# Antibody Fv variants against a GINS subunit domain-containing protein

Target, from Candidatus Marsarchaeota: MTEKIKRFLLQILDDEKRVFEILEGGFRAVTPEAIEMWVKERVSLLPPSLKKLYFENEELAPLTKRVLMRYQGLIEYYLANPENTLRRLCEANPENAKLVLKEPYKGYILNELKSAYEYIKRFLGSES

Starting Fv: VH: EVTLKESGPALVKPTQTLTLTCTFSGFSLNTRREEVGWIRQPPGKALEWLANIRSNDSKFYNPSLKNRLTISKDTSKNQVVLTMTNMDPVDTATYYCARRNKSFGDVWGQGTMVTVSS VL: DIQMTQSPSSLSASVGDRVTITCLASEDLRIDIAWYQQKPGKAPKLLIYALKDLFSGVPSRFSGSGSGTDYTLTISSLQPEDFATYYCQQDLDYPLTFGGGTKVEIK

In silico complex, binder last:
Amino acid sequence: MTEKIKRFLLQILDDEKRVFEILEGGFRAVTPEAIEMWVKERVSLLPPSLKKLYFENEELAPLTKRVLMRYQGLIEYYLANPENTLRRLCEANPENAKLVLKEPYKGYILNELKSAYEYIKRFLGSES
Amino acid sequence: EVTLKESGPALVKPTQTLTLTCTFSGFSLNTRREEVGWIRQPPGKALEWLANIRSNDSKFYNPSLKNRLTISKDTSKNQVVLTMTNMDPVDTATYYCARRNKSFGDVWGQGTMVTVSS
Amino acid sequence: DIQMTQSPSSLSASVGDRVTITCLASEDLRIDIAWYQQKPGKAPKLLIYALKDLFSGVPSRFSGSGSGTDYTLTISSLQPEDFATYYCQQDLDYPLTFGGGTKVEIK
């Protein structure tokens, strides 16, 4: 079981496209509610889940920390270019870009990205 | 089974230093997921966190009580010690020792009542 | 510092009632919140940690929920042994902080 989880984390870490797809995959859905659900699951809840794994599995802790560092870097990149990021997140369905670039969805997505960045930063700072 | 037991004086005079010892069993303070700390509760009032110590000797204190608190550990004895200086009657409380475990939840000792009076 | 504002400070309820207790945090805790039960003269006992995980031996009538800054402990059907004081605690950052408590009394 530990080896299976380890391979999964290594695939995420070594495959930039897969980390990118974690954040972008939800925008294949065509409704605003589906977009909100994907952001919640992938942006808001994934960092706490990886923090739990870090503490629960001693063997995987260094790898889990590296995945969190990679995820923090990706979020930082997205926050530097917010409108382009939001449009790229809607690449599979361009009509969703019109919804995502307007409030309340734009504000929601950007706030969740900022909050996830700070959550990861706080955790990584405490474990340095 | 994880257990923690607080020991120390039941009565302390104002200005004296309080020293409390937490003796625990069922775990060793040797993993990154575990901390031992102290919480107090004045009679009829809410819980107030005081201090925590990690296995790597990192220490964290309630900033409202800074410079009055010192926490230390003796891992060979499974003990954590809290020292609180310049005691005042408002510090009268039940003092609890607790193990913080970030994977499985926290376990508390039964507490020890400390009264500060002349 | 993260402040926890717990409400109500007390409530009266009958056996069988659904009871909800609310904590407002000064920032988003994600899942880093716990709930405790305390009976007079006893140490607090952990009920829920990591937002919604039941501690070992805790009955399933207890549940935790919330997101953002708003968090709720729910007792689905109040039992005689549930008359106690309940505290929330944020577990995100130091200093660790508690809510002011909610005393649940028999009506």
């Amino acid at each position: 079981m530990t080896e299976k989880i380890k391979r999964f984390l290594l695939q995420i870490l070594d495959d930039e496209k897969r980390v990118f797809e974690i954040l972008e995959g939800g925008f294949r859905a065509v409704t605003p509610e589906a977009i909100e659900m994907w952001v919640k699951e992938r942006v808001s809840l994934l960092p706490p889940s990886l923090k739990k794994l870090y503490f629960e599995n001693e063997e995987l802790a260094p790898l889990t920390k590296r995945v969190l560092m990679r995820y923090q870097g990706l979020i930082e990149y997205y926050l530097a270019n917010p409108e382009n990021t939001l449009r790229r997140l809607c690449e599979a369905n361009p009509e969703n870009a019109k919804l995502v670039l307007k409030e309340p969805y734009k504000g929601y997505i950007l706030n969740e990205l900022k909050s996830a960045y700070e959550y990861i930063k706080r955790f990584l700072g405490s474990e340095s | 089974e994880v257990t923690l037991k607080e020991s120390g004086p039941a009565l302390v005079k104002p200005t004296q230093t309080l020293t409390l010892t937490c003796t625990f069993s069922g775990f060793s303070l040797n993993t990154r997921r575990e901390e031992v700390g102290w919480i107090r509760q004045p009679p009829g009032k809410a819980l107030e966190w005081l201090a925590n110590i990690r296995s790597n000797d990192s220490k964290f204190y309630n900033p409202s009580l800074k410079n009055r608190l010192t926490i230390s550990k003796d891992t060979s004895k499974n003990q954590v010690v809290l020292t609180m200086t310049n005691m005042d009657p408002v510090d009268t409380a039940t003092y609890y020792c607790a193990r913080r475990n970030k994977s499985f939840g926290d376990v508390w000792g039964q507490g020890t009542m400390v009264t500060v009076s002349s | 510092d993260i402040q926890m504002t717990q409400s109500p400070s007390s409530l009266s309820a009958s056996v069988g009632d659904r009871v909800t207790i609310t904590c407002l945090a000064s920032e988003d805790l994600r899942i880093d919140i716990a709930w405790y039960q305390q009976k007079p003269g006893k140490a607090p006992k952990l009920l829920i940690y990591a937002l919604k995980d039941l501690f070992s031996g805790v009955p399933s009538r207890f549940s935790g929920s919330g997101s953002g800054t708003d968090y709720t402990l729910t007792i689905s059907s109040l039992q005689p042994e549930d008359f106690a004081t309940y505290y929330c605690q944020q577990d995100l950052d130091y200093p660790l902080t508690f809510g002011g408590g909610t005393k649940v009394e028999i009506k």

The site is mostly helical. In one stretch of the target, aromatic Y54 and F55 lie between basic K51 and K52 and acidic E56 and E58. A second stretch presents E112, Y119, R122 and E127. The heavy chain meets the region around F55 and E127, while the light chain covers P48, K51, Y119 and R122.

Numbering is sequential along each chain. Binder residues are marked heavy or light, and unmarked residues belong to the target. All structures are computed, and every verdict on binding comes from a prediction of the interface rather than a measurement. Each variant is made from and compared with the incumbent, the best design so far.

## 1. Heavy R32W/light A50M

This variant scores about level with the start, which remains the incumbent. In CDR-H1, tryptophan rests against Y54, E58 and A61 but gives up arginine's salt bridge to E58 and hydrogen bonds to the Y54 and N57 backbone. Heavy R33 also loses its bond to F55. In CDR-L2, methionine contacts K52 more fully than alanine. The added packing may offset the polar losses.

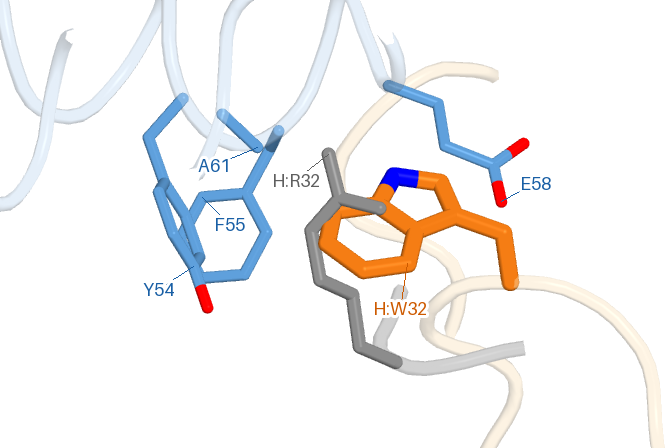
Heavy R32W near Y54, F55, E58 and A61, with the old binder overlaid on the new pose (old side chain gray, new orange, target residues blue). Here and below, any dashes link polar atoms that lie close in one sampled model; a bond that most other predictions lack is treated as absent in the text.

## 2. Heavy K102R

The calculation favors this edit, and it is carried forward. Both side chains lie against F55 from CDR-H3, but arginine also forms a salt bridge with E127, probably through its longer reach. This appears to outweigh the loss of heavy S103's hydrogen bond to the F55 backbone.

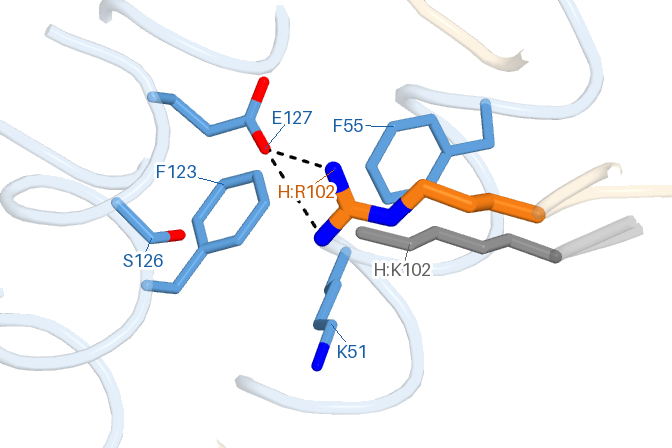
Heavy K102R with K51, F55 and E127.

## 3. Heavy R33K

The modelled interface scores about the same, so the incumbent stays. At this CDR-H1 position, lysine leans on F55, replacing arginine's hydrogen bond to that backbone and its salt bridge to E58. Those polar contacts seem replaceable.

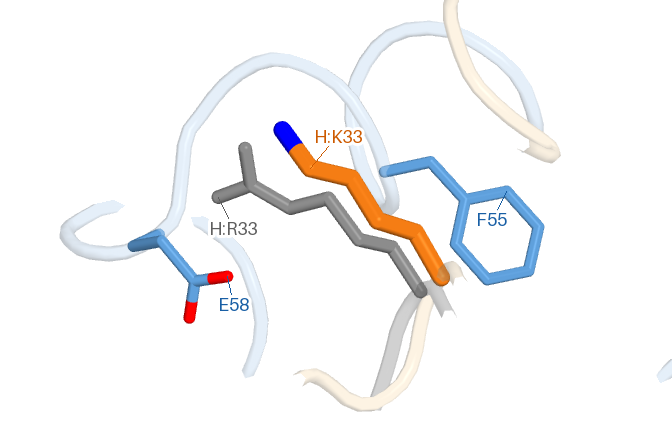
Heavy R33K beside F55 and E58.

## 4. Light L92F

This variant scores below the incumbent and is dropped. Like leucine, phenylalanine in CDR-L3 touches Y119 and R122, but packing is lost between light D93 and R122 and between heavy R32 and E58. The larger ring may disturb how the Fv sits.

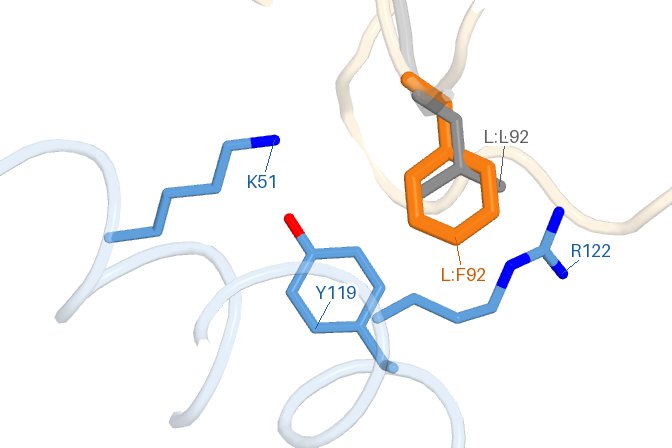
Light L92F with K51, Y119 and R122.

## 5. Heavy R102F/light L92I

The pair is computed to be roughly neutral and is not kept. Phenylalanine trades the E127 salt bridge for wider contact across K51, K52 and F55, while isoleucine keeps Y119 but leaves R122. Heavy R33 takes over contact with Y54 from heavy R32, and like charges approach: heavy E35 nears E127, and heavy R100 nears K51. Aromatic packing may compensate for these costs.

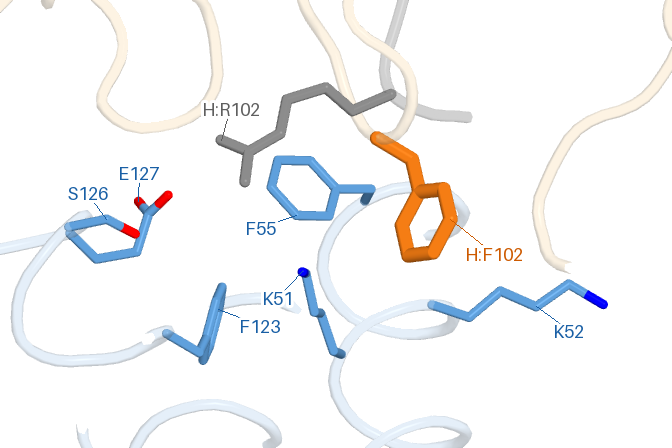
Heavy R102F among K51, K52, F55 and E127.

## 6. Heavy S103A

The modelled interface improves, making this the incumbent. Alanine keeps serine's contacts with F55 and E56, and neighboring heavy F104 now meets E56. Serine has lacked its hydrogen bond to the target since variant 2, so removing the hydroxyl plausibly avoids burying an unpaired polar group.

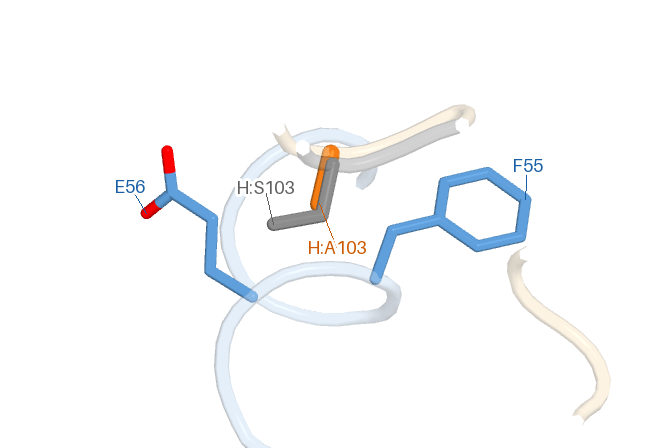
Heavy S103A next to F55 and E56.

## 7. Light L92W

Tryptophan is strongly disfavored by the calculation. It still touches Y119 and R122, but light D32 no longer rests against Y119, nor light D93 against R122. Together with variant 4, this suggests that increasing bulk crowds the neighbors.

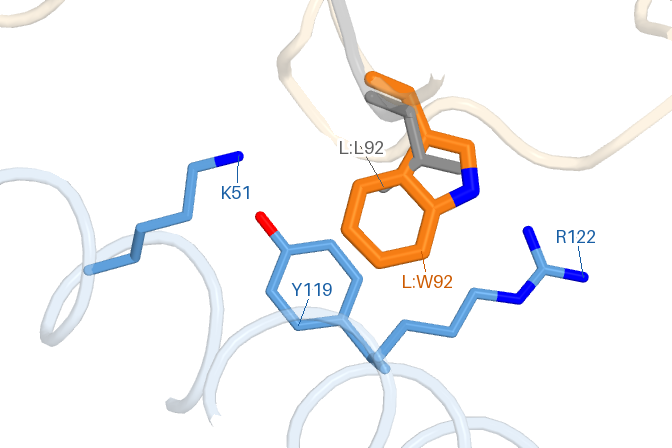
Light L92W with K51, Y119 and R122.

## 8. Heavy R32P/light R30K

These edits score about level with the incumbent, which stands. Proline only grazes E58, giving up arginine's hydrogen bonds and salt bridge, and heavy R33 exchanges its F55 bond for contact with Y54. In CDR-L1, lysine loses S44 but preserves the E112 salt bridge, the S115 hydrogen bond and contact with P48 and Y119. The contacts do not explain why the losses cost so little.

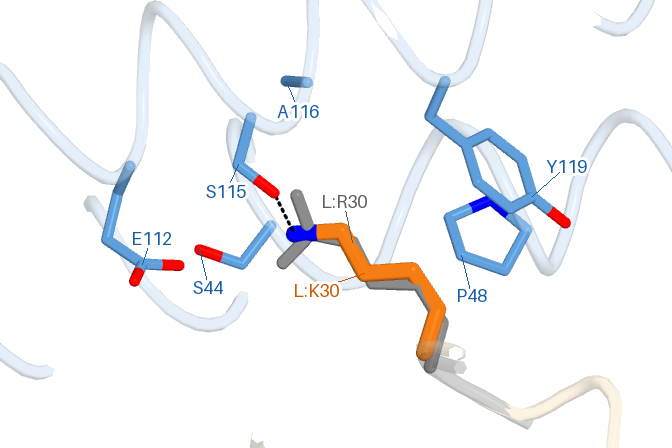
Light R30K among S44, P48, E112, S115 and Y119.

## 9. Heavy R102M

This edit is computed to be unfavorable. Methionine stays against F55 but cannot pair with E127. It also lacks the wider contact of phenylalanine in variant 5, which may leave the missing salt bridge uncompensated.

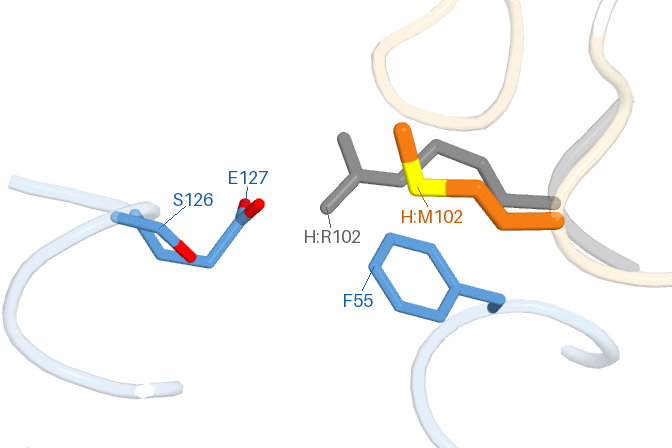
Heavy R102M with F55, S126 and E127.

## 10. Heavy R54L

The modelled interface deteriorates. From CDR-H2, arginine bonds to the S126 backbone and pairs with E127, whereas leucine finds no lasting contact. Heavy R102 also loses E127 and sits near like-charged K51, suggesting that heavy R54 helps position both arginines.

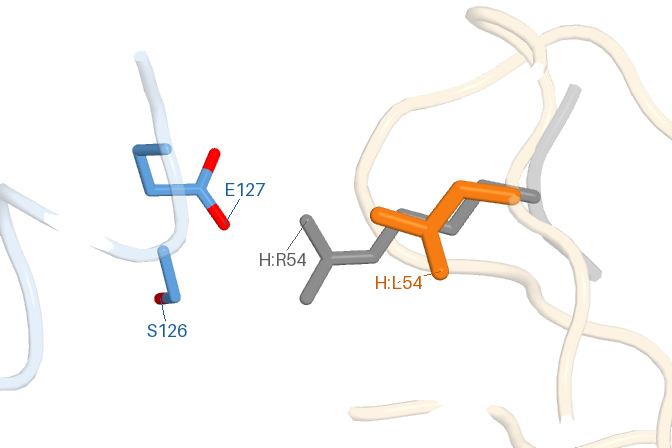
Heavy R54L near S126 and E127.

## 11. Heavy R32Y/light R30K

This variant scores above the incumbent, and both edits are carried forward. Tyrosine gives up the E58 salt bridge and N57 bond, but hydrogen-bonds to the Y54 and F55 backbone and lies against Y54, F55, E58 and A61. Lysine again keeps E112 and S115 while losing S44. Variant 8 differs only in having proline at heavy position 32, which points to tyrosine as the source of the gain. Unlike tryptophan in variant 1, it combines ring packing with backbone hydrogen bonds.

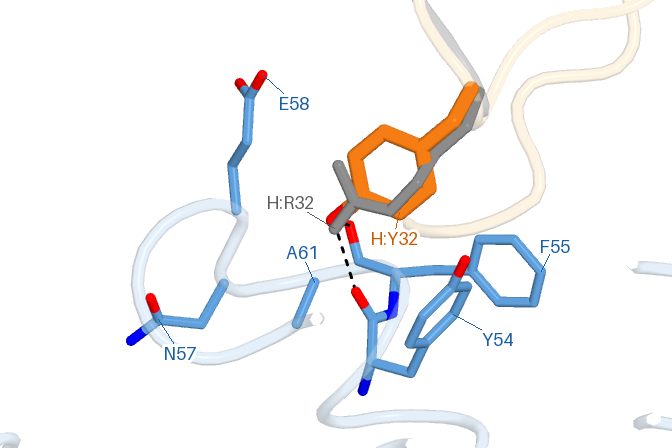
Heavy R32Y with Y54, F55, N57, E58 and A61.

## 12. Heavy R54L/light D32N

The calculation strongly disfavors this pair. It yields no reliable placement of the Fv, so new contacts cannot be read. In the incumbent, light D32 in CDR-L1 pairs with K51 and hydrogen-bonds to Y119. Removing its charge probably compounds the cost seen for heavy R54L alone.

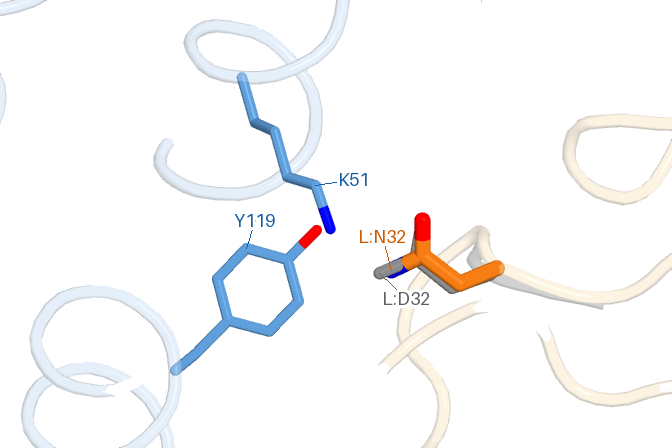
Light D32N near K51 and Y119, with the variant overlaid on the earlier design's pose.

## 13. Light D32Y

This variant scores far below the incumbent, again without a dependable pose. Tyrosine cannot reproduce aspartate's salt bridge with K51 and needs more room beside Y119. Lost charge, added bulk or both could be responsible.

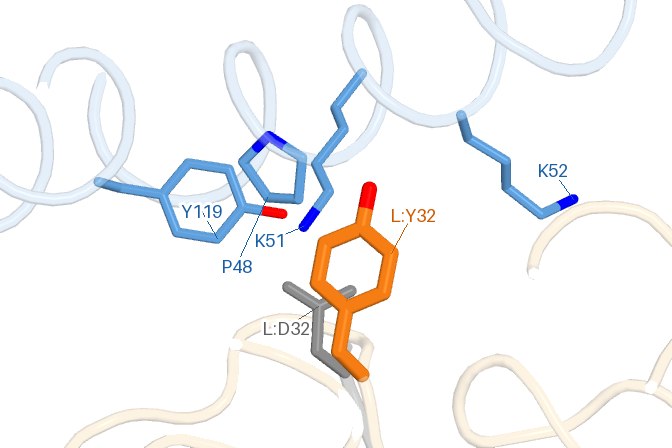
Light D32Y near P48, K51, K52 and Y119, with the variant overlaid on the earlier design's pose.

## 14. Heavy R33L/heavy R54Q

The modelled interface deteriorates sharply. Leucine touches F55 without bonding to its backbone, and glutamine merely brushes S126, leaving no salt bridge from this position to E127. Heavy R102 approaches K51, and heavy F104 leaves E56. Variant 10 suggests that losing heavy R54 contributes, but the two effects are not separated here.

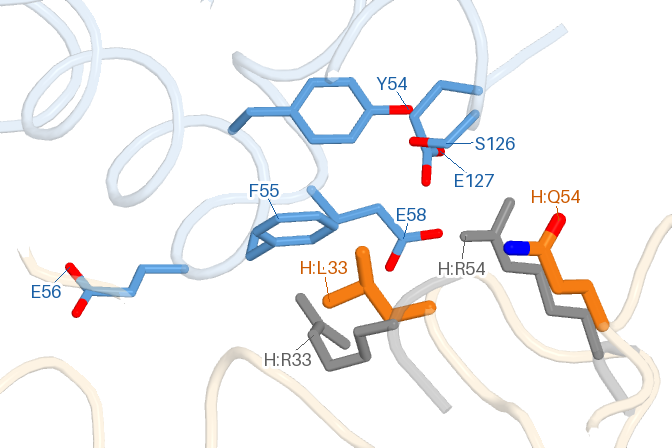
Heavy R33L/heavy R54Q with F55, E56, S126 and E127.

## 15. Heavy R33S

The calculation is largely indifferent to this edit, and the incumbent stays. Serine preserves the hydrogen bond to the F55 backbone and also nestles against that residue. Neither length nor positive charge appears necessary here.

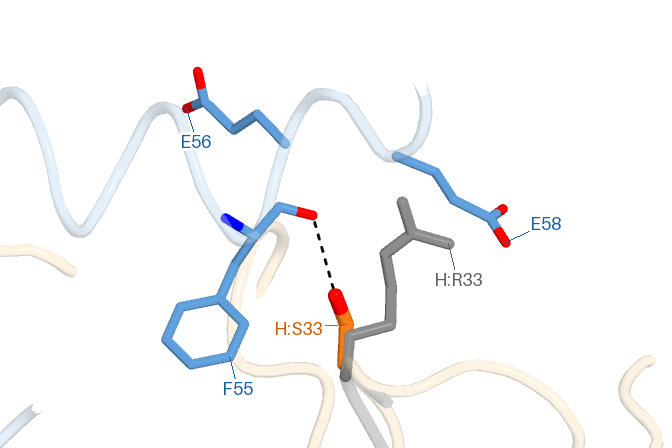
Heavy R33S beside F55, E56 and E58.

## 16. Heavy R54N/light L92P

This combination is computed to be highly unfavorable. Short, neutral asparagine loses S126 and E127, and heavy R102 again nears K51. Proline gives up leucine's seat against Y119, only skims K51 and R122, and may distort CDR-L3. Both positions lose contacts, so the penalty cannot be assigned to either alone.

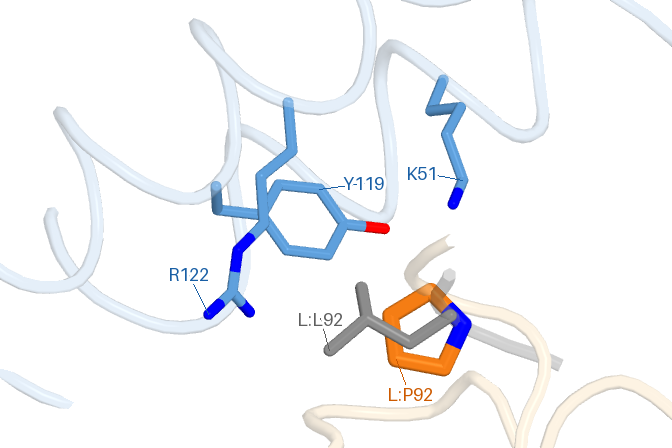
Light L92P with K51, Y119 and R122.

## 17. Light L92I

Isoleucine scores about the same as leucine, which is retained. Both contact Y119 and R122, consistent with a space suited to a medium aliphatic side chain.

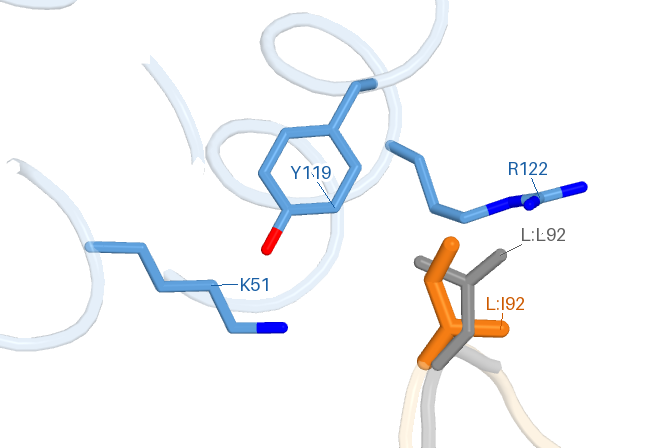
Light L92I with K51, Y119 and R122.

## Final design and target preferences

The best design is variant 11, which carries heavy R32Y/K102R/S103A and light R30K. It scores far above the start, and its interface is predicted with confidence.

Final Fv: VH: EVTLKESGPALVKPTQTLTLTCTFSGFSLNTYREEVGWIRQPPGKALEWLANIRSNDSKFYNPSLKNRLTISKDTSKNQVVLTMTNMDPVDTATYYCARRNRAFGDVWGQGTMVTVSS VL: DIQMTQSPSSLSASVGDRVTITCLASEDLKIDIAWYQQKPGKAPKLLIYALKDLFSGVPSRFSGSGSGTDYTLTISSLQPEDFATYYCQQDLDYPLTFGGGTKVEIK

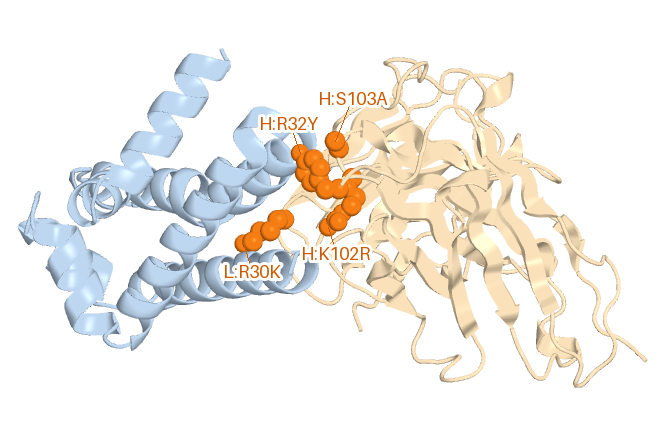
The final complex, with the target pale blue, the binder pale orange and side chains that differ from the start as orange spheres.

On the heavy chain, the predictions favor surrounding F55 with a tyrosine at position 32 that both packs and hydrogen-bonds, an arginine at 102 and a small nonpolar alanine at 103. Heavy R54 and heavy R102 together engage E127. Heavy position 33 is more permissive, accepting lysine or serine.

On the light chain, they favor aspartate at position 32, facing K51 and Y119, and leucine or isoleucine at 92. Arginine or lysine at light position 30 can pair with E112. Light E27 and light D93 pair with R122, and light D53 with K52, although no variant tests them.

The predictions argue against replacing heavy R54 with a neutral residue, or placing methionine at heavy 102, tyrosine at light 32 or an aromatic ring at light 92.